A glutamate on a helix of the divalent-cation tolerance protein CutA stands out at this site, with aromatic, aliphatic, hydroxyl and basic side chains of a designed antibody Fv gathered around it. All structures and binding effects described here are computed, and none has been measured.

Target sequence: MKHRIGIGITTCPDENAALEIVESLLRSNLIACGQVEGPLKSIYRWDGRLNRETEWKVTLKFKLSNLDDLGVKMREIHPYDVPQWVAWDAEASEEYGKWVDDPTEKG

Starting design: VH: EVQLVQSGAEVKKPGESLKISCKGSGYNFAKHNVGWVRQMPGKGLEWMGIIFLKIDSARYSPSFQGQVTISADKSISTAYLQWSSLKASDTAMYYCARQGGRSAALDFWGQGTLVTVSS VL: DIQMTQSPSSLSASVGDRVTITCRASQSVDDMLNWYQQKPGKAPKLLIYAASNLQSGVPSRFSGSGSGTDFTLTISSLQPEDFATYYCQQIVSSTPTFGQGTKVEVK

Numbering runs sequentially along each chain and follows no antibody scheme. The glutamate is target E20, and its helix faces heavy-chain F52, I55, S57 and R59 of CDR-H2. CDR-H3 reaches target D14, Y44, E53 and Y80, while the light chain meets target E15, N16, P39 and the strand residues K41, T54 and W56. Each trial modifies the reference, meaning the best design so far, which is initially the starting design.

Trial 1 swaps light-chain S94->F in CDR-L3, and predicted binding is much weaker. The serine lies against target E15 and hydrogen-bonds through its backbone to E15 and N16. The variant has no reliable modelled placement, so it is only an inference that the bulky ring disturbs this close approach.

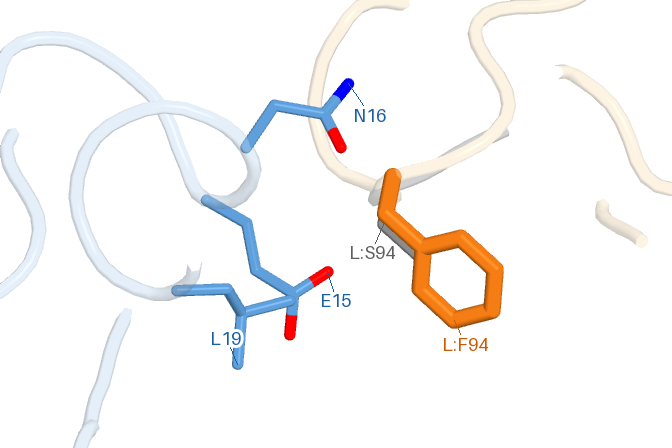
Light-chain S94->F, with the old side chain in gray, the new one in orange and target E15, N16 and L19 in blue. Dashes in these pictures mark polar contacts in a single prediction; some don't hold up in repeat predictions, and the text doesn't count them.

Trial 2 pairs heavy-chain R59->H with light-chain S94->Y and is predicted to bind far worse. The arginine forms salt bridges with target E20 and E23, hydrogen-bonds to N16 and rests along L19. Histidine is shorter and mostly neutral, while tyrosine again puts a ring in the serine's place. The variant's position is uncertain, and either swap could be responsible.

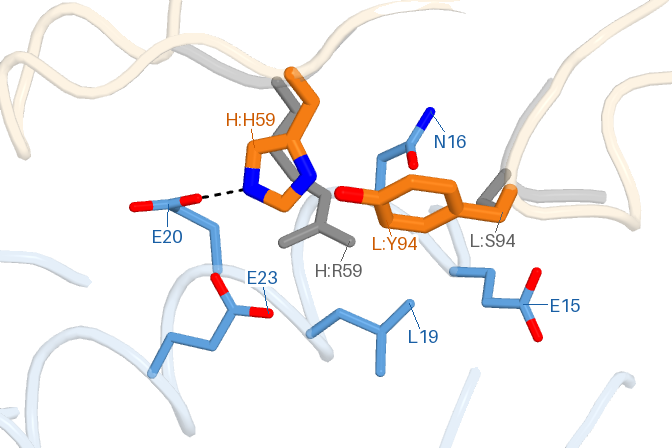
Heavy-chain R59->H and light-chain S94->Y beside target E15, N16, L19, E20 and E23.

In trial 3, heavy-chain K54->Y and R59->K with light-chain D30->P are expected to reduce affinity greatly. In the reference, heavy-chain K54 leans on target I77 and hydrogen-bonds to the H78 backbone, while light-chain D30 only grazes target P39. Lysine keeps the arginine's charge but lacks its broad hydrogen-bonding head. No dependable complex emerges to show which change matters.

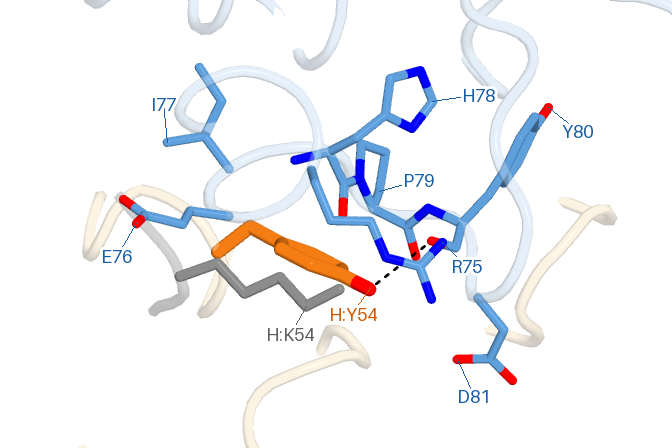
Heavy-chain K54->Y next to the target stretch from R75 to D81.

Trial 4, heavy-chain A104->L with light-chain D31->S, is far less likely to bind, by the model. The alanine sits against target D14, and the aspartate makes a salt bridge with target K41 and a hydrogen bond to T54. Leucine may crowd its spot and serine gives up the charge, but the variant cannot be placed well enough to check either idea.

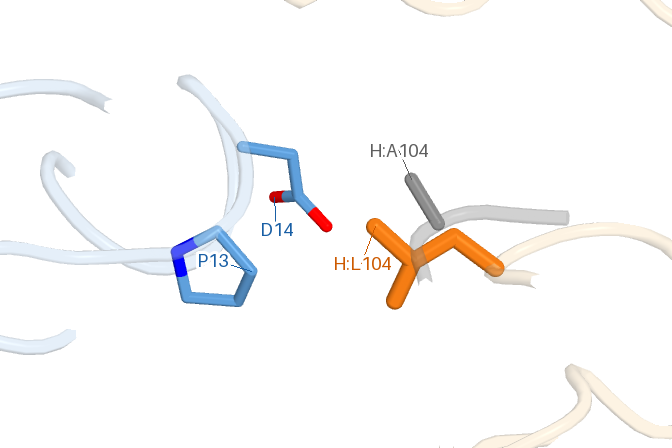
Heavy-chain A104->L near target P13 and D14.

Trial 5 makes the CDR-H3 swap heavy-chain G101->N, which is predicted to stabilize the complex. Glycine merely brushes target Y80, whereas asparagine hydrogen-bonds to the backbone of target P79. A short amide appears well suited to reaching this loop's carbonyl. The variant becomes the reference.

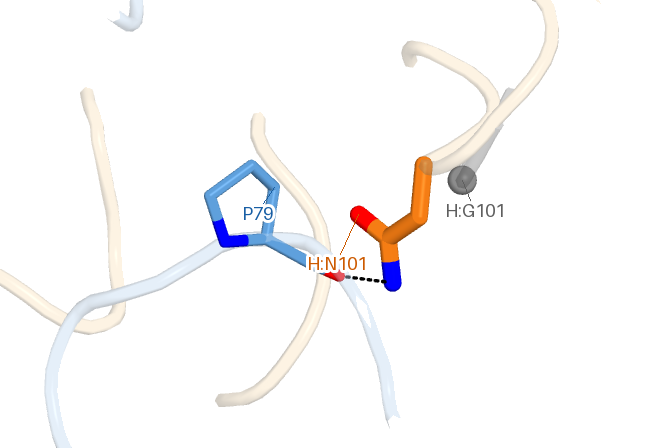
Heavy-chain G101->N beside target P79.

Trial 6 tests heavy-chain R59->Y alone, and the design is predicted to bind much worse. No trustworthy arrangement is found for it. A neutral ring cannot replace the salt bridges to target E20 and E23, which suggests that this acidic helix face needs a positive partner.

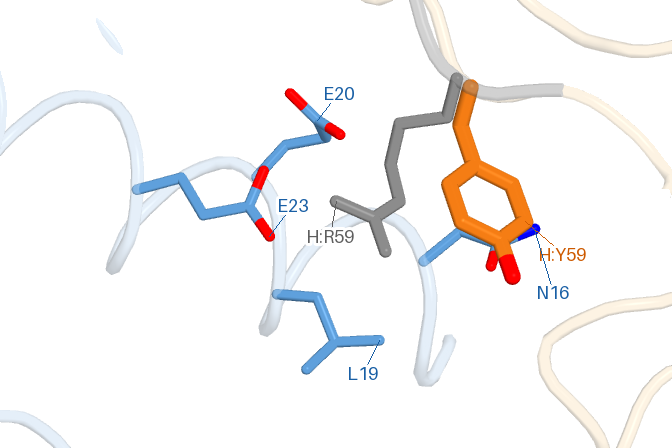
Heavy-chain R59->Y with target N16, L19, E20 and E23.

With heavy-chain F52->R in trial 7, predicted binding is far weaker. The phenylalanine covers target N16, A17 and E20 near the start of the helix. Arginine's contacts remain unresolved, but a flexible, charged side chain seems a poor substitute for that flat nonpolar surface, even beside a glutamate.

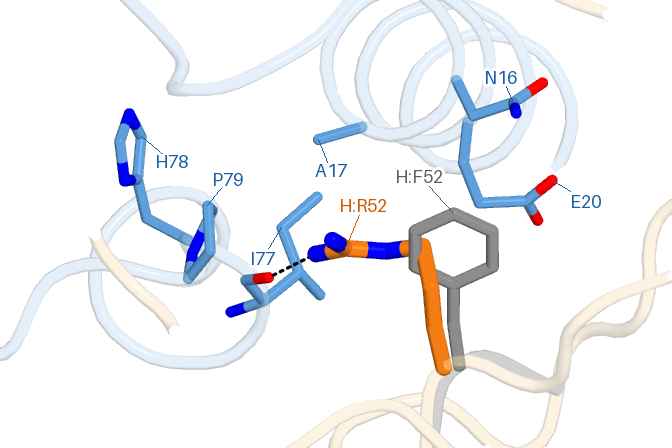
Heavy-chain F52->R among target N16, A17, E20, I77, H78 and P79.

Trial 8 combines heavy-chain F52->N and N101->L with light-chain D31->Q, a set predicted to destabilize the complex severely. It removes the ring on the target helix, the amide that bonds to target P79 and the charge paired with target K41. Any of these losses could contribute, and the model offers no firm structure to separate them.

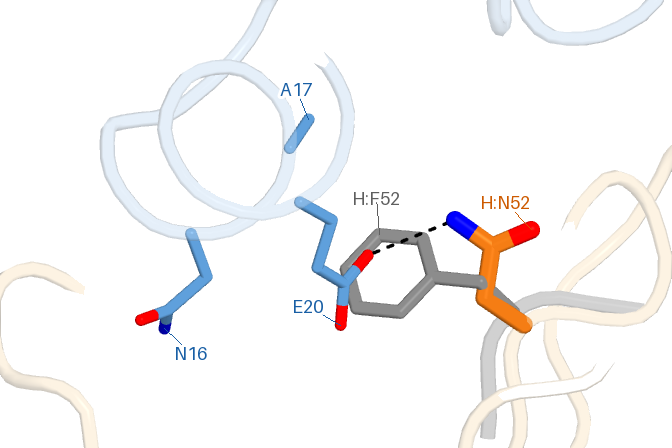
Heavy-chain F52->N facing target N16, A17 and E20.

Heavy-chain S57->R and A58->S, in trial 9, are expected to reduce affinity sharply. The arginine trades serine's hydrogen bond to target E20 for a salt bridge, but it also presses against the like-charged target R27. Heavy-chain position 58 has no lasting target contact in either form, and light-chain S94 loses its packing against target E15. Repulsion and a shifted fit may outweigh the new salt bridge.

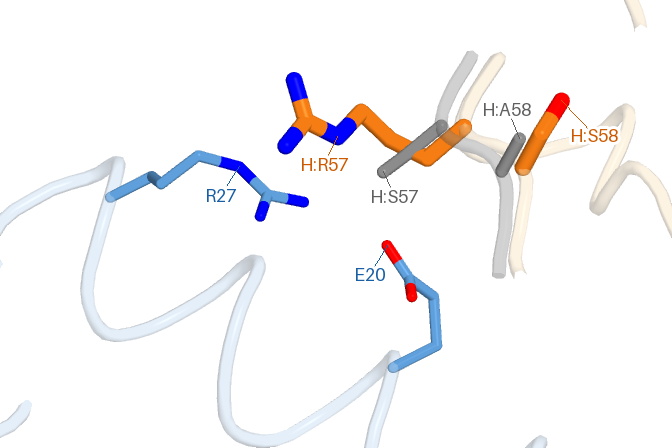
Heavy-chain S57->R and A58->S with target E20 and R27.

Trial 10 brings together heavy-chain R59->Y and R102->I and light-chain I91->Y; by the model, the result is much less likely to bind. Besides losing the arginine on the helix, it loses heavy-chain R102, which in the reference pairs with target E53 and E55 and lies on Y80. Light-chain I91 only skims target D14 and W56. Removing positive charge from acidic surroundings is a plausible cause, though the variant's geometry is unknown.

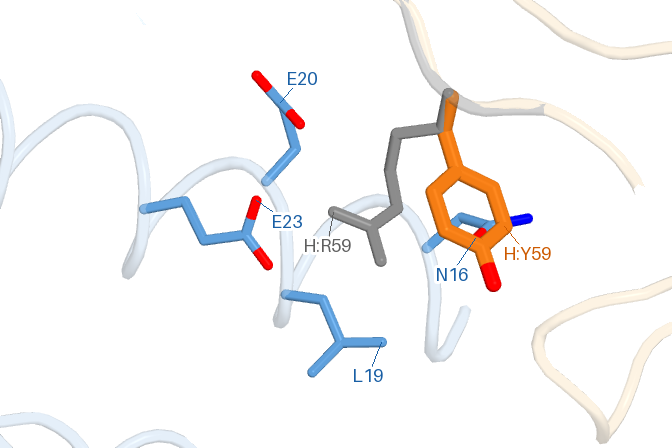
Heavy-chain R59->Y near target N16, L19, E20 and E23, with the variant overlaid on the earlier design's pose.

Trial 11 swaps heavy-chain H32->Y and I55->L and is predicted to bind better. Position 32, in CDR-H1, makes no steady contact before or after. The reference's isoleucine touches target E20, I21, S24 and I77, while leucine keeps only E20 and I77. The contacts do not explain the gain, and both swaps pass into the new reference.

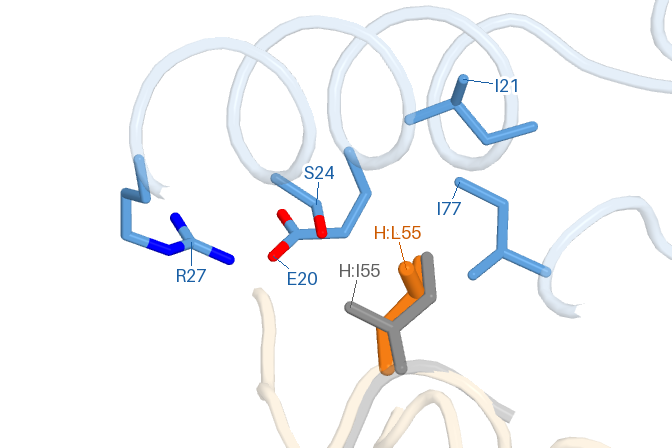
Heavy-chain I55->L among target E20, I21, S24, R27 and I77.

For trial 12, heavy-chain F52->Y joins light-chain S93->L and S94->V, and predicted binding is much weaker. Tyrosine adds a hydroxyl to the ring covering target N16, A17 and E20. Leucine replaces a serine that hardly reaches target E15, and valine adds a branch beside the backbone bonds to E15 and N16. Crowding is possible, but there is no convincing bound structure to confirm it.

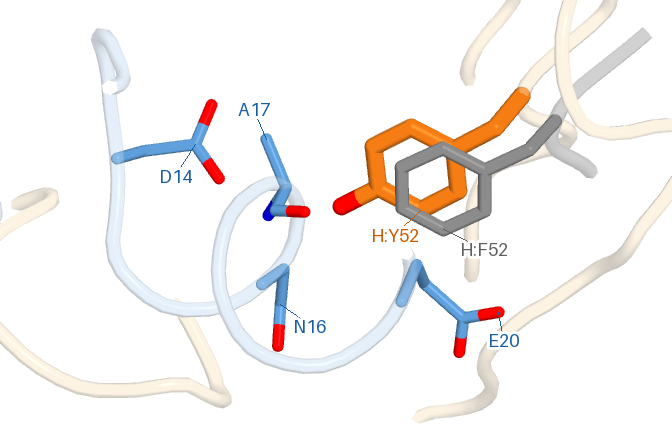
Heavy-chain F52->Y beside target D14, N16, A17 and E20.

Trial 13, with heavy-chain L55->M and S57->T and light-chain D30->S, is expected to enhance affinity. Methionine keeps leucine's contacts with target E20 and I77 and extends to I21 and S24, as suits a flexible nonpolar side chain between helices. Threonine preserves the hydrogen bond to target E20. The new light-chain serine stays against target P39 and gains a hydrogen bond to K41. No single swap can be credited, and all three enter the reference.

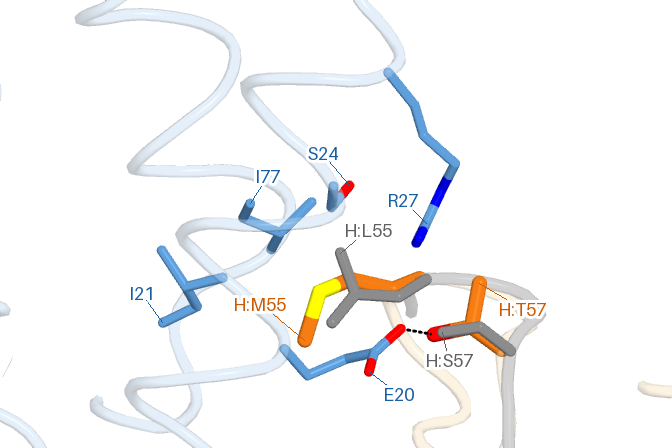
Heavy-chain L55->M and S57->T with target E20, I21, S24, R27 and I77.

Trial 14 repeats heavy-chain R59->Y on this reference, where it is predicted to destabilize the complex greatly. Here the tyrosine can be located, and it touches only target N16. The hydrogen bond to N16, the packing on L19 and E20 and the salt bridges to E20 and E23 are gone, and light-chain S94 no longer rests on target E15. This supports the inference that arginine's charge and reach both matter.

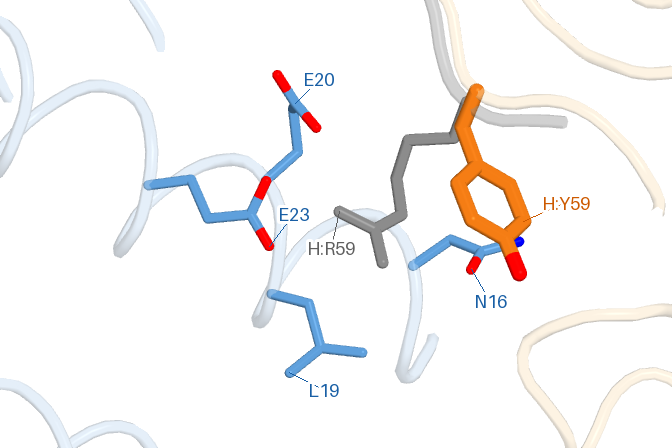
Heavy-chain R59->Y opposite target N16, L19, E20 and E23.

Heavy-chain F52->I and M55->N make up trial 15, which is predicted to bind far worse. A branched side chain replaces the ring over target N16, A17 and E20, and a short polar one replaces the methionine reaching target I21 and I77. Poorer nonpolar packing is a likely reason, although the model settles on no clear binding mode.

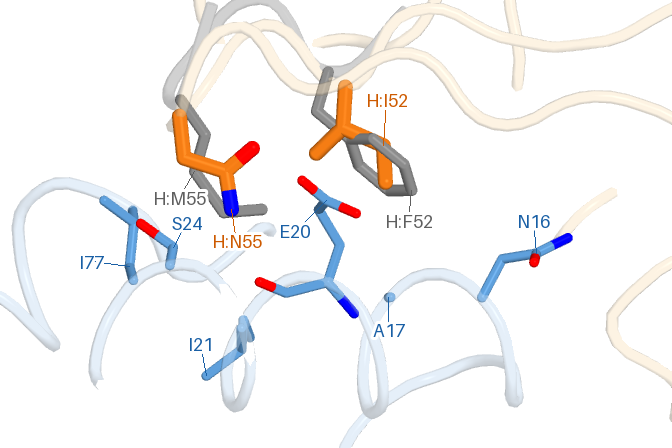
Heavy-chain M55->N and F52->I near target N16, A17, E20, I21, S24 and I77, with the variant overlaid on the earlier design's pose.

In trial 16, light-chain S94->R and P96->Y give weaker predicted binding. Arginine keeps the backbone hydrogen bond to target N16 and lies along N16 and L19, but loses serine's contacts with E15. Where proline scarcely meets target N16, tyrosine packs and hydrogen-bonds with D14 and N16. Light-chain V92, however, loses contact with target P39, so the added contacts may come at the cost of the loop's overall fit. The reference is unchanged.

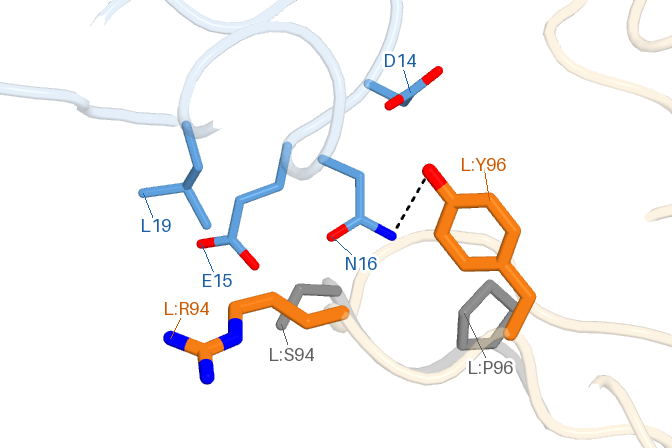
Light-chain S94->R and P96->Y beside target D14, E15, N16 and L19.

The best design is that of trial 13, which is predicted to bind far better than the start. Relative to the start, it carries heavy-chain H32->Y, I55->M, S57->T and G101->N and light-chain D30->S.

Final design: VH: EVQLVQSGAEVKKPGESLKISCKGSGYNFAKYNVGWVRQMPGKGLEWMGIIFLKMDTARYSPSFQGQVTISADKSISTAYLQWSSLKASDTAMYYCARQGNRSAALDFWGQGTLVTVSS VL: DIQMTQSPSSLSASVGDRVTITCRASQSVSDMLNWYQQKPGKAPKLLIYAASNLQSGVPSRFSGSGSGTDFTLTISSLQPEDFATYYCQQIVSSTPTFGQGTKVEVK

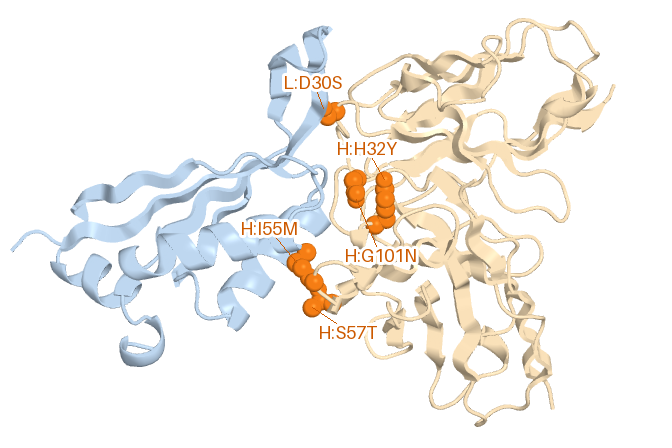
The whole final complex, with the target in pale blue, the binder in pale orange and the side chains that differ from the start as orange spheres.

The predictions favor a binder that meets the helix around target E20 with both charge and nonpolar surface. On the heavy chain, that means arginine at 59 for target E20 and E23, phenylalanine at 52 over N16 and A17, a nonpolar side chain at 55 toward I77, and a small hydroxyl side chain at 57. Asparagine at heavy-chain 101, bonding to the target P79 backbone, is the only gain shown by a lone swap. On the light chain, serine at 94 is favored beside target E15 and N16.

Other preferences are less certain because they rest on combined swaps. They include heavy-chain K54 at the target H78 backbone, heavy-chain R102 at target E53, a small heavy-chain residue at 104, and light-chain S30 and D31 at target K41. Light-chain M32 and V92 cover target W56 but are untested. The predictions argue against replacing heavy-chain R59 or F52, adding bulk at light-chain 94 and, more tentatively, placing positive charge next to target R27.